# Varying an antibody Fv against an RNA-binding S4 domain-containing protein

The target, an RNA-binding S4 domain-containing protein, has this sequence: MQYLEFDLDGDYIELNQLLKLAGIADSGGQGKAIVASGAVSVDGMQELRKTAKIRPGQLVQLDGVEIRVLAWNPDAEPDA

The starting antibody Fv has these heavy-chain and light-chain variable domains: VH: QITLKESGPTLVKPTQTLTLTCTVSGFPLRKNILHWIRQPPGKALEWLGVIYLKGRTDYNAAFMSRLTITKDNSKNQVVLTMNNMDPVDTATYYCAREQHYEDVLAYWGQGTLVTVSS VL: DIQMTQSPSSLSASVGDRVTITCKASQDVDDDLAWYQQKPGKAPKLLIYDATSRNTGVPDRFSGSGYGTDFTFTISSLQPEDIATYFCQQYWALPFTFGQGTKLEIK

Computed backbone of the complex, before any changes:
């Protein structure tokens, strides 16, 4: 089981794009294909909406991977 | 105001290594995805590669043996390195930023023409 | 690689005409298709993304339609400033690929 965290700067990220940024998909389009296959759950429930809005606090799961989406905290981030 | 600007040599000899720098402003580089694209004169655009938030890269297989993309978030710079240049690599080179991680290239630099000739 | 084929390669039209350009993908790209305008010596300008959505600041005379493999770009009433090359791009899969372009001229 691989555990990943994603620090979200903003209100939401689309599910297919989250898969791209997590390195599971090569593009947002390939992320759509993975979601449509039924392989992805959000907060324990299967999610088939390719561009579902994922917000801080949510958990995205697929075979062998969990992604915890966190609110971006500027005080905790190193200066770029 | 979001800006991207490509800089580097405009003339390169065959076999030499090209290094281009994309300097960005108006957004934090560490939270954005940048791409390199080129356009040979009179021809279609060719996608070269992408660098993601934490430095992971993907390259067009046609160029991956001689292409490297790196970045320095503190300098707001993304760097393209292409080895073993050839006259067919003559093109205008662009950097571009995605809109909200959506693969959509909404922001482009002005481009820099690189000529490869002896 | 996904090939993007545009037609026509060039087009002449009068101010006020409806202009239609097509783009065909060699495989299904969903709605992951963009249209760009490029004027000589300038960077491409994004007009349409997700096949049908206009980018910010793009006049409503520009529109796109299609899904899957067959896409259409339309200028409802051609203006003199629309002289440019137009091309499509898929972003369904890497490498991203672009159409060869349609050069639009005013008669």
């Amino acid at each position: 089981m691989q555990y990943l965290e994603f620090d979200l700067d903003g209100d939401y990220i689309e599910l297919n794009q989250l898969l791209k940024l997590a390195g599971i998909a090569d593009s947002g389009g390939q992320g759509k294909a993975i979601v449509a296959s039924g392989a992805v759950s959000v907060d324990g429930m299967q999610e088939l909406r390719k561009t579902a809005k994922i917000r801080p606090g949510q958990l995205v799961q697929l075979d062998g991977v969990e992604i915890r989406v966190l609110a971006w905290n500027p005080d905790a981030e190193p200066d770029a | 105001q979001i800006t991207l600007k490509e800089s580097g040599p405009t003339l390169v000899k065959p076999t030499q290594t090209l290094t281009l720098t994309c300097t960005v402003s108006g957004f934090p580089l560490r939270k954005n995805i940048l791409h390199w694209i080129r356009q040979p004169p009179g021809k279609a655009l060719e996608w070269l590669g992408v660098i993601y938030l934490k430095g992971r890269t993907d390259y067009n297989a046609a160029f991956m043996s001689r292409l490297t993309i790196t970045k320095d978030n503190s300098k707001n710079q993304v760097v393209l390195t292409m080895n073993n240049m050839d006259p067919v690599d003559t093109a205008t080179y662009y950097c571009a930023r995605e809109q909200h991680y959506e693969d959509v290239l909404a922001y482009w630099g002005q481009g820099t023409l690189v000529t490869v000739s002896s | 690689d996904i090939q993007m084929t545009q037609s026509p390669s060039s087009l002449s039209a009068s101010v006020g005409d409806r202009v239609t350009i097509t783009c065909k993908a060699s495989q299904d790209v969903d709605d992951d298709l963009a249209w760009y305008q490029q004027k000589p010596g300038k960077a491409p300008k994004l007009l349409i993304y997700d096949a049908t959505s206009r980018n910010t600041g793009v006049p409503d005379r520009f529109s796109g339609s299609g899904y899957g493999t067959d896409f259409t770009f339309t200028i409802s009433s051609l203006q003199p400033e629309d002289i440019a090359t137009y091309f499509c791009q898929q972003y369904w899969a890497l490498p991203f690929t672009f159409g060869q372009g349609t050069k639009l001229e005013i008669k």

The site centers on the target's Lys20 and Leu21, a loop carrying Asp26 and Ser27, and a helical stretch from Gly28 to Ala33. Heavy-chain loops surround Lys20 and reach out to the target's Asp9 and Glu77, while light-chain loops cover the region around its Lys32. Residues are numbered sequentially along each chain, not by an antibody convention. Every structure and binding outcome here comes from computation, and none from experiment.

## The center of the site and its charged flanks

The first mutant combines heavy-chain D103L with light-chain L94K and is predicted to bind far worse than the start. Heavy-chain Asp103 originally forms a salt bridge with target Lys20 and a hydrogen bond to the backbone of target Gly28, and a leucine side chain can make neither. Light-chain Leu94 rests against target Asp26. The mutant cannot be placed reliably on the target, so its contacts are unknown, and the pair does not reveal which replacement is responsible.

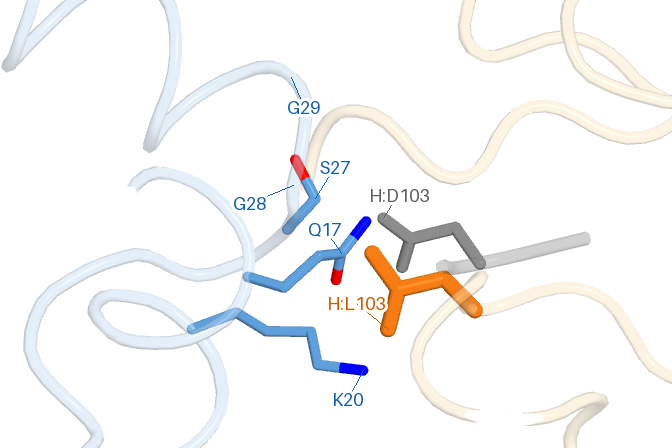
Heavy-chain D103L is shown with the old side chain in gray, the new one in orange, and target Gln17, Lys20, Ser27, Gly28 and Gly29 in blue. In every panel, a dashed line is a polar contact in that particular model; the text goes by what most predictions agree on, which may be fewer bonds.

With heavy-chain R30L and light-chain W92Q, predicted binding is far weaker than at the start. Leu30 loses the arginine's salt bridge to target Glu77. Gln92 still contacts target Ser27 and Gly29, but lacks the tryptophan's contacts with Gln30, Lys32 and Ala33. Light-chain Asp30 also loses its salt bridges to target Lys32 and Lys50, so the cost may reflect several losses together.

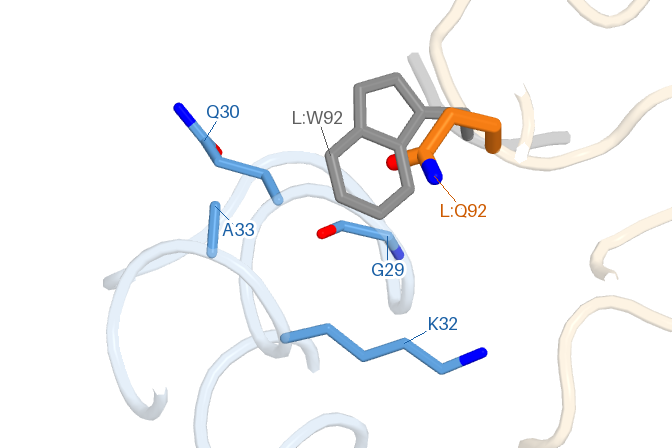
Light-chain W92Q is shown with target Gly29, Gln30, Lys32 and Ala33.

Heavy-chain R30G with light-chain D31E scores about level with the start. Glu31 preserves the negative charge and the salt bridge to target Lys32. Gly30 gives up the bridge to target Glu77, which suggests that this ion pair contributes little.

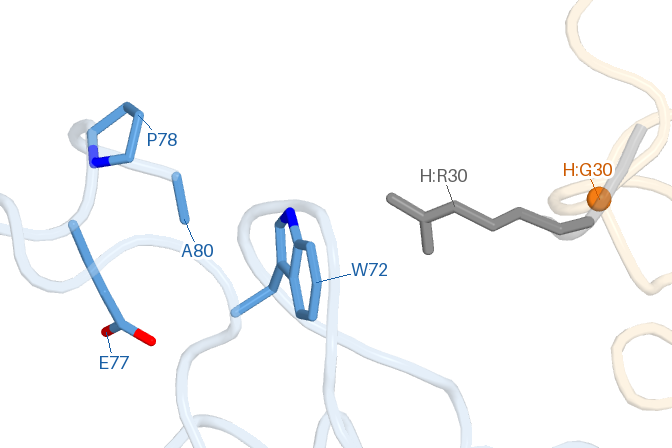
Heavy-chain R30G appears with target Trp72, Glu77, Pro78 and Ala80.

## Around target Asp26

Heavy-chain D58K is predicted to bind better than the start. The old aspartate sits close to target Asp26, setting like charges together, whereas the lysine lies against Asp26 and forms a salt bridge. Turning repulsion into attraction is the likely benefit. Elsewhere, heavy-chain Leu53 gains contact with target Leu21, and heavy-chain Asp103 gains a hydrogen bond to target Gln17. D58K is carried forward.

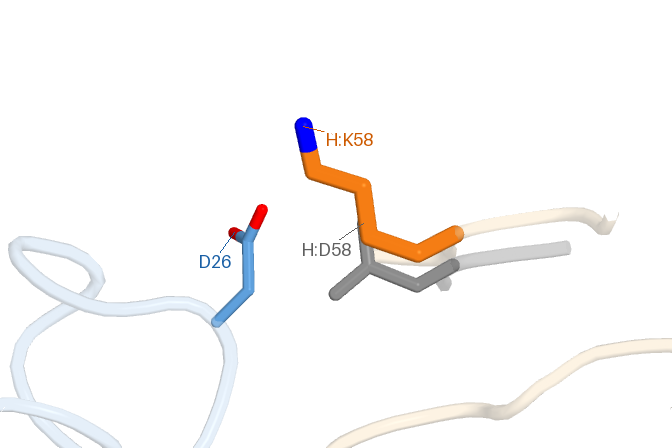
Heavy-chain D58K is shown beside target Asp26.

Adding heavy-chain G26Y and light-chain L94T gives a mutant that scores above the best design so far, and both replacements are kept. Neither glycine nor tyrosine at heavy-chain position 26 touches the target steadily. Thr94, smaller and more polar than leucine, still rests against target Asp26. Heavy-chain Tyr52 now lies against that aspartate too, and heavy-chain Arg56 gains contact with target Gly23 and a hydrogen bond to the Ala25 backbone. The fit around this target loop may be closer, but neither replacement can be credited alone.

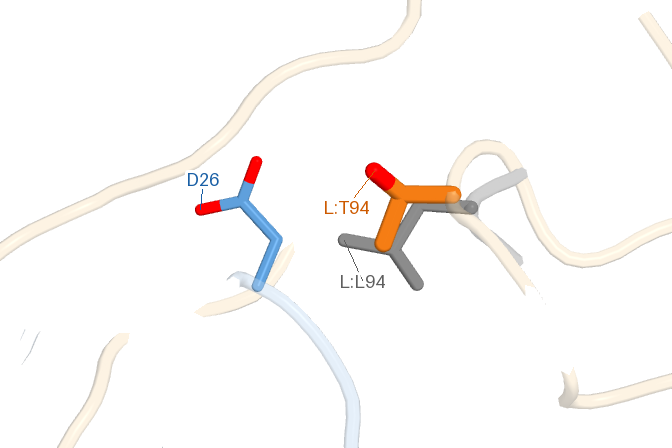
Light-chain L94T is shown beside target Asp26.

## Aromatic side chains and the target's helices

Heavy-chain Y101N with light-chain D32Y leaves predicted binding about unchanged and is not kept. Asn101 retains a backbone hydrogen bond to target Lys20 but loses the ring's packing against Ile13, Gln17 and Leu21. Tyr32 trades a salt bridge with target Lys32 for a hydrogen bond to Asn16 and packing against Gly28, Gly29 and Lys32. Neighboring light-chain salt bridges to target Lys32 and Lys50 also disappear. Gains and losses may cancel here.

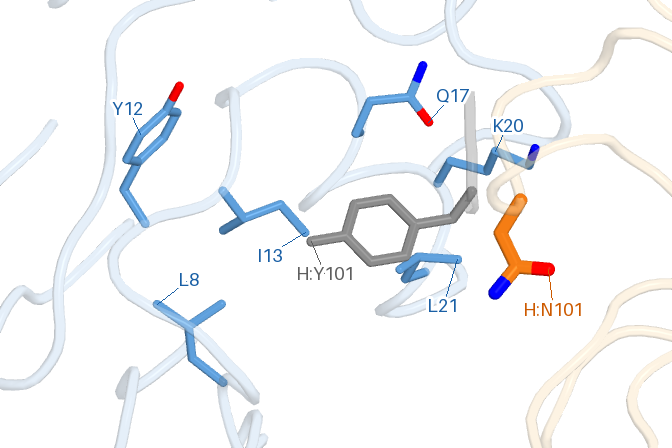
Heavy-chain Y101N appears among target Leu8, Tyr12, Ile13, Gln17, Lys20 and Leu21.

Light-chain W92Y scores about the same as the best design so far, so tryptophan stays. Tyrosine maintains the backbone hydrogen bonds to target Ser27 and Gln30 and still covers Gly29. Its smaller ring no longer lies against target Lys32 and Ala33, and light-chain Ala93 loses contact with Gln30, apparently at little cost.

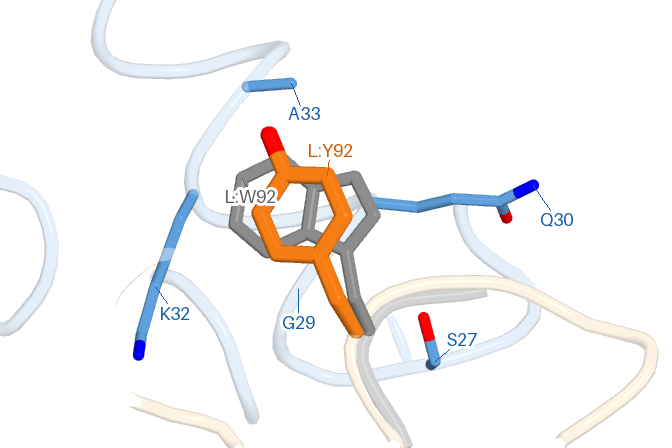
Light-chain W92Y is shown with target Ser27, Gly29, Gln30, Lys32 and Ala33.

Next door, light-chain Y91W is predicted to bind about equally well and is set aside. Tyr91 only grazes target Ser27 and Gly29, while Trp91 hydrogen-bonds to Ser27 through its backbone. Farther away, heavy-chain His100 gains contact with target Asp9 as heavy-chain Lys31 loses its salt bridge there, and heavy-chain Arg56 loses contacts with target Lys20 and Gly23. The interface seems to shift without a net gain.

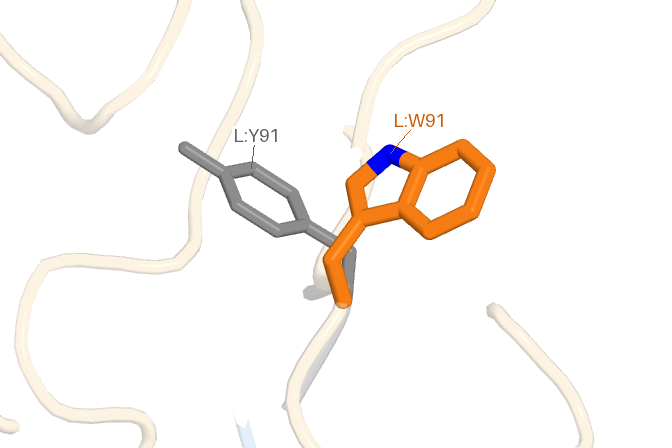
Light-chain Y91W is shown with no target residue close enough to draw.

Combining heavy-chain R56K with light-chain W92Y produces a mutant far inferior by the score to the best design so far. Arg56 hydrogen-bonds to the backbones of target Lys20 and Ala25 and forms a salt bridge with Asp26, whereas Lys56 merely brushes Gly23. Tyr92 behaves as it does alone, which points to R56K, or its combination with W92Y, as the cause. Lysine keeps the charge, but probably cannot reproduce the spread of hydrogen bonds from arginine's broad guanidinium group.

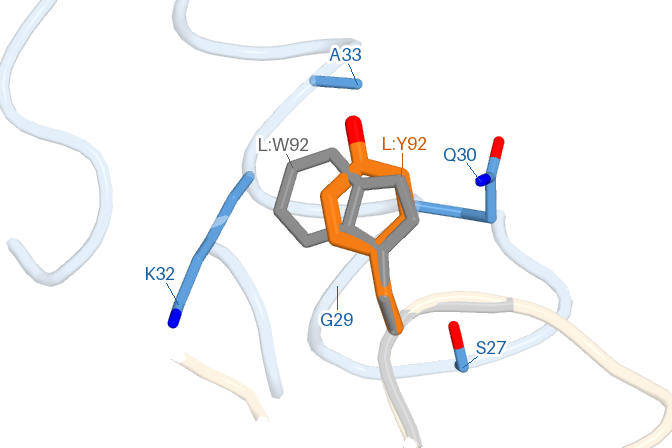
Light-chain W92Y in this mutant appears with target Ser27, Gly29, Gln30, Lys32 and Ala33.

## Heavy-chain CDR1 and the Asp9 edge

Heavy-chain N32Y and I33V together make predicted binding stronger, and both join the best design so far. Position 32 has no steady target contact before or after. Ile33 grazes target Lys20 and Leu21, and Val33 only Leu21, so direct contacts do not explain the result. Nearby, heavy-chain Lys31 and His100 settle against target Asp9, and heavy-chain Tyr101 reaches target Phe6 while losing its backbone hydrogen bond to Lys20. The pair may act by repositioning the loops.

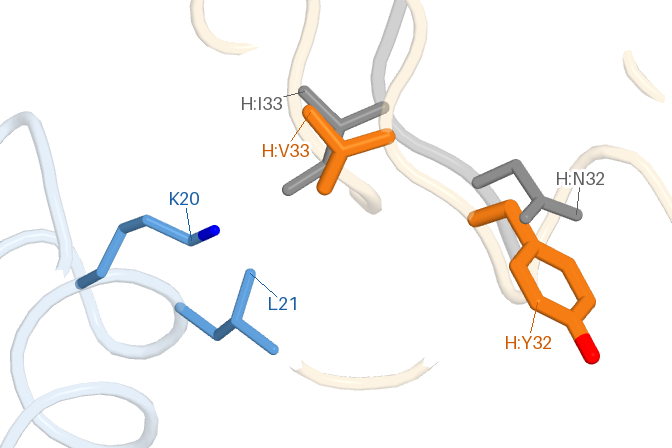
Heavy-chain I33V and N32Y are shown with target Lys20 and Leu21.

Heavy-chain K31R scores level with this new best design and is not kept. Both side chains lie against target Trp72, but lysine pairs with target Asp9 and arginine with Glu77. Swapping acidic partners appears to be an even trade.

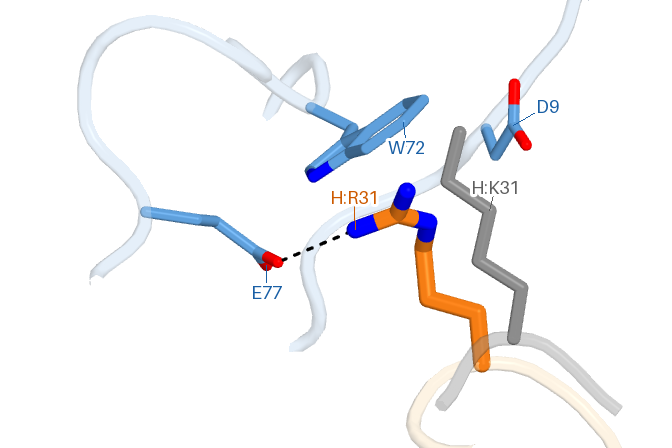
Heavy-chain K31R appears with target Asp9, Trp72 and Glu77.

## The loops facing target Lys20 and Lys32

The mutant with heavy-chain H100R and D103K scores far below the best design so far. Arg100 keeps the histidine's contact with target Asp9 and adds a salt bridge. Lys103, however, loses the aspartate's salt bridge to target Lys20 and hydrogen bonds to Gln17 and Gly28, and brings positive charge close to target Lys32. The charge reversal is the likelier cause, although it is not tested alone.

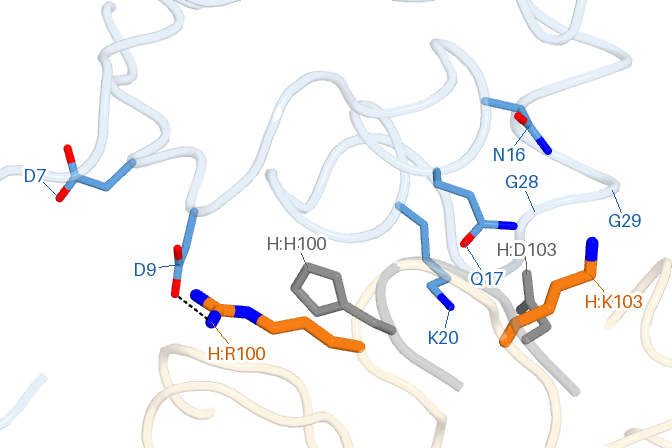
Heavy-chain D103K and H100R are shown with target residues including Asp9, Gln17, Lys20 and Gly28.

For heavy-chain R30S with light-chain D32E, predicted binding is about the same, and neither is carried forward. Glu32 pairs with target Lys32 just as the aspartate does. Ser30 loses the bridge to target Glu77, again suggesting that it is dispensable.

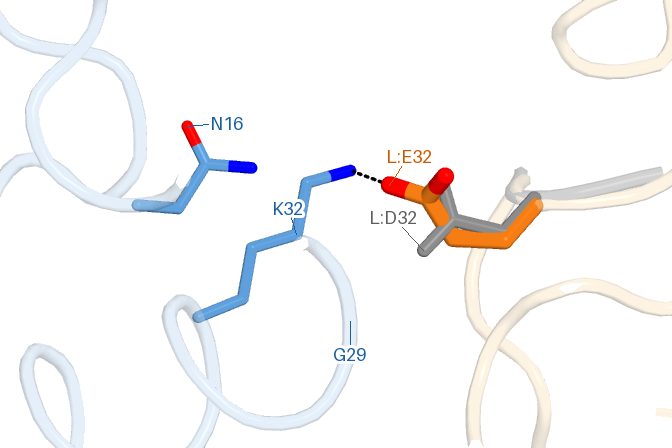
Light-chain D32E appears with target Asn16, Gly29 and Lys32.

Heavy-chain E102S is neither superior nor inferior by the score, so glutamate stays. Serine removes a negative charge near target Glu14 and makes a backbone hydrogen bond to Gln17, while heavy-chain Asp103 loses its packing against target Lys20. Relieving a like-charge pairing does not always help. Unlike D58K, this replacement puts no salt bridge in its place.

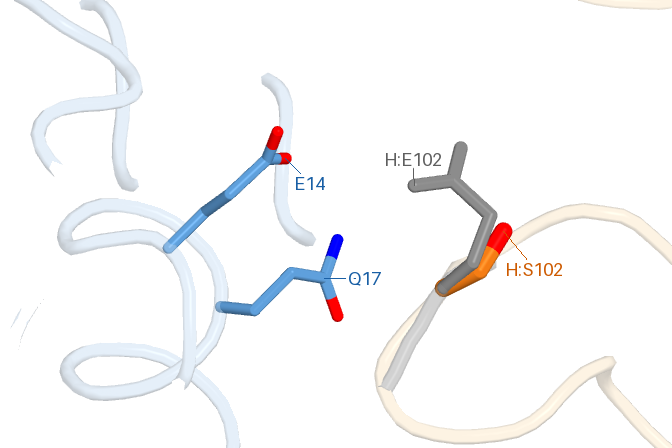
Heavy-chain E102S is shown with target Glu14 and Gln17.

Heavy-chain D103L on its own is predicted to bind far worse than the best design so far. Leucine touches target Lys20 and Gly28 but supplies none of the aspartate's polar interactions. Light-chain Trp92 and Ala93 also lose contacts along the target helix carrying Gln30 and Ala33. This mutant isolates position 103 and suggests that filling the space cannot substitute for a carboxylate.

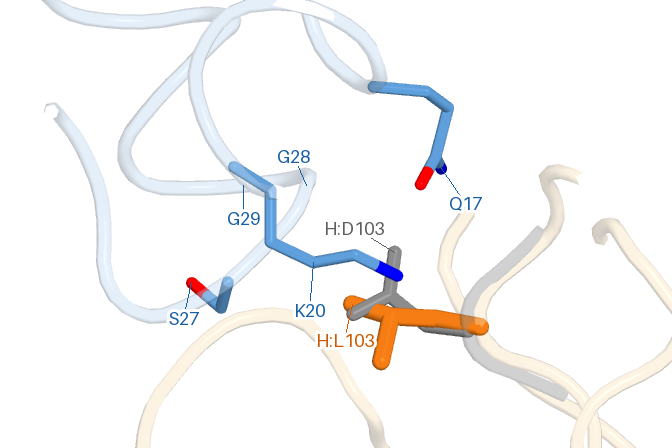
Heavy-chain D103L appears with target Gln17, Lys20, Ser27, Gly28 and Gly29.

Light-chain W92N scores about even with the best design so far and is not kept. Asparagine gives up the ring's packing against target Gly29, Lys32 and Ala33 but retains the backbone hydrogen bonds to Ser27 and Gln30. Tyrosine also retains them, whereas the W92Q double mutant loses the Gln30 bond. Backbone placement may therefore matter more here than side-chain size.

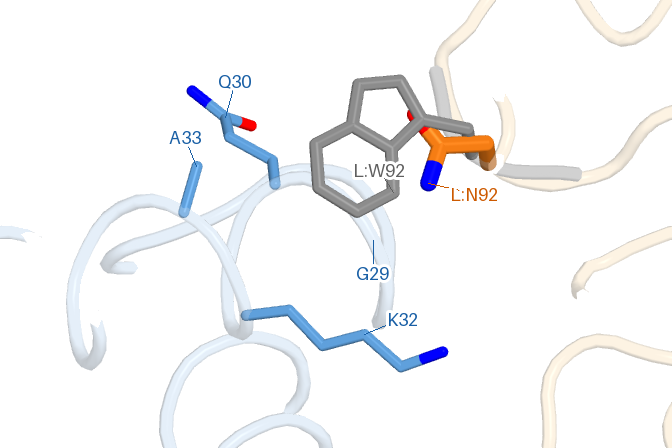
Light-chain W92N is shown with target Gly29, Gln30, Lys32 and Ala33.

## The whole interface

The best design overall carries heavy-chain G26Y, N32Y, I33V and D58K with light-chain L94T. It is predicted to bind far better than the start, and its interface is modelled with confidence.

Its sequence is: VH: QITLKESGPTLVKPTQTLTLTCTVSYFPLRKYVLHWIRQPPGKALEWLGVIYLKGRTKYNAAFMSRLTITKDNSKNQVVLTMNNMDPVDTATYYCAREQHYEDVLAYWGQGTLVTVSS VL: DIQMTQSPSSLSASVGDRVTITCKASQDVDDDLAWYQQKPGKAPKLLIYDATSRNTGVPDRFSGSGYGTDFTFTISSLQPEDIATYFCQQYWATPFTFGQGTKLEIK

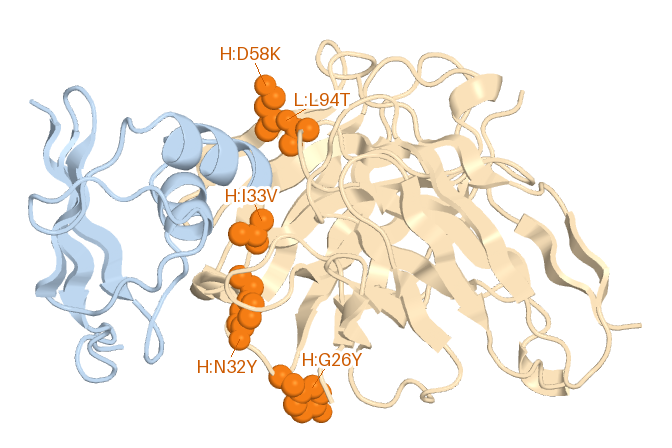
The final complex shows the target in pale blue and the binder in pale orange, with side chains that differ from the start as orange spheres.

The predictions favor a binder that matches the target's charges locally. At the center, that means aspartate at heavy-chain 103, which joins heavy-chain Glu98 in pairing with target Lys20 and hydrogen-bonds to the target's Gln17 and Gly28. Target Asp26 calls for positive partners: lysine at heavy-chain 58 and, probably, arginine specifically at heavy-chain 56.

Around this core, heavy-chain Tyr101 covers a hydrophobic patch of target Phe6, Leu8, Ile13 and Leu21, and acidic light-chain residues 30 to 32 face target Lys32, although a mutant altering both regions scores about the same. Light-chain 92 accepts tryptophan, tyrosine or asparagine, all of which preserve its backbone hydrogen bonds. Heavy-chain 30 tolerates small residues, and heavy-chain 31 either lysine or arginine. The predictions also favor heavy-chain Tyr26 with light-chain Thr94, and heavy-chain Tyr32 with Val33, each tested only as a pair and possibly acting indirectly.

They argue against leucine or lysine at heavy-chain 103, an acidic side chain at heavy-chain 58, and the combination of heavy-chain Leu30 with light-chain Gln92. They also caution against treating lysine as a stand-in for arginine where the side chain hydrogen-bonds to the target's backbone.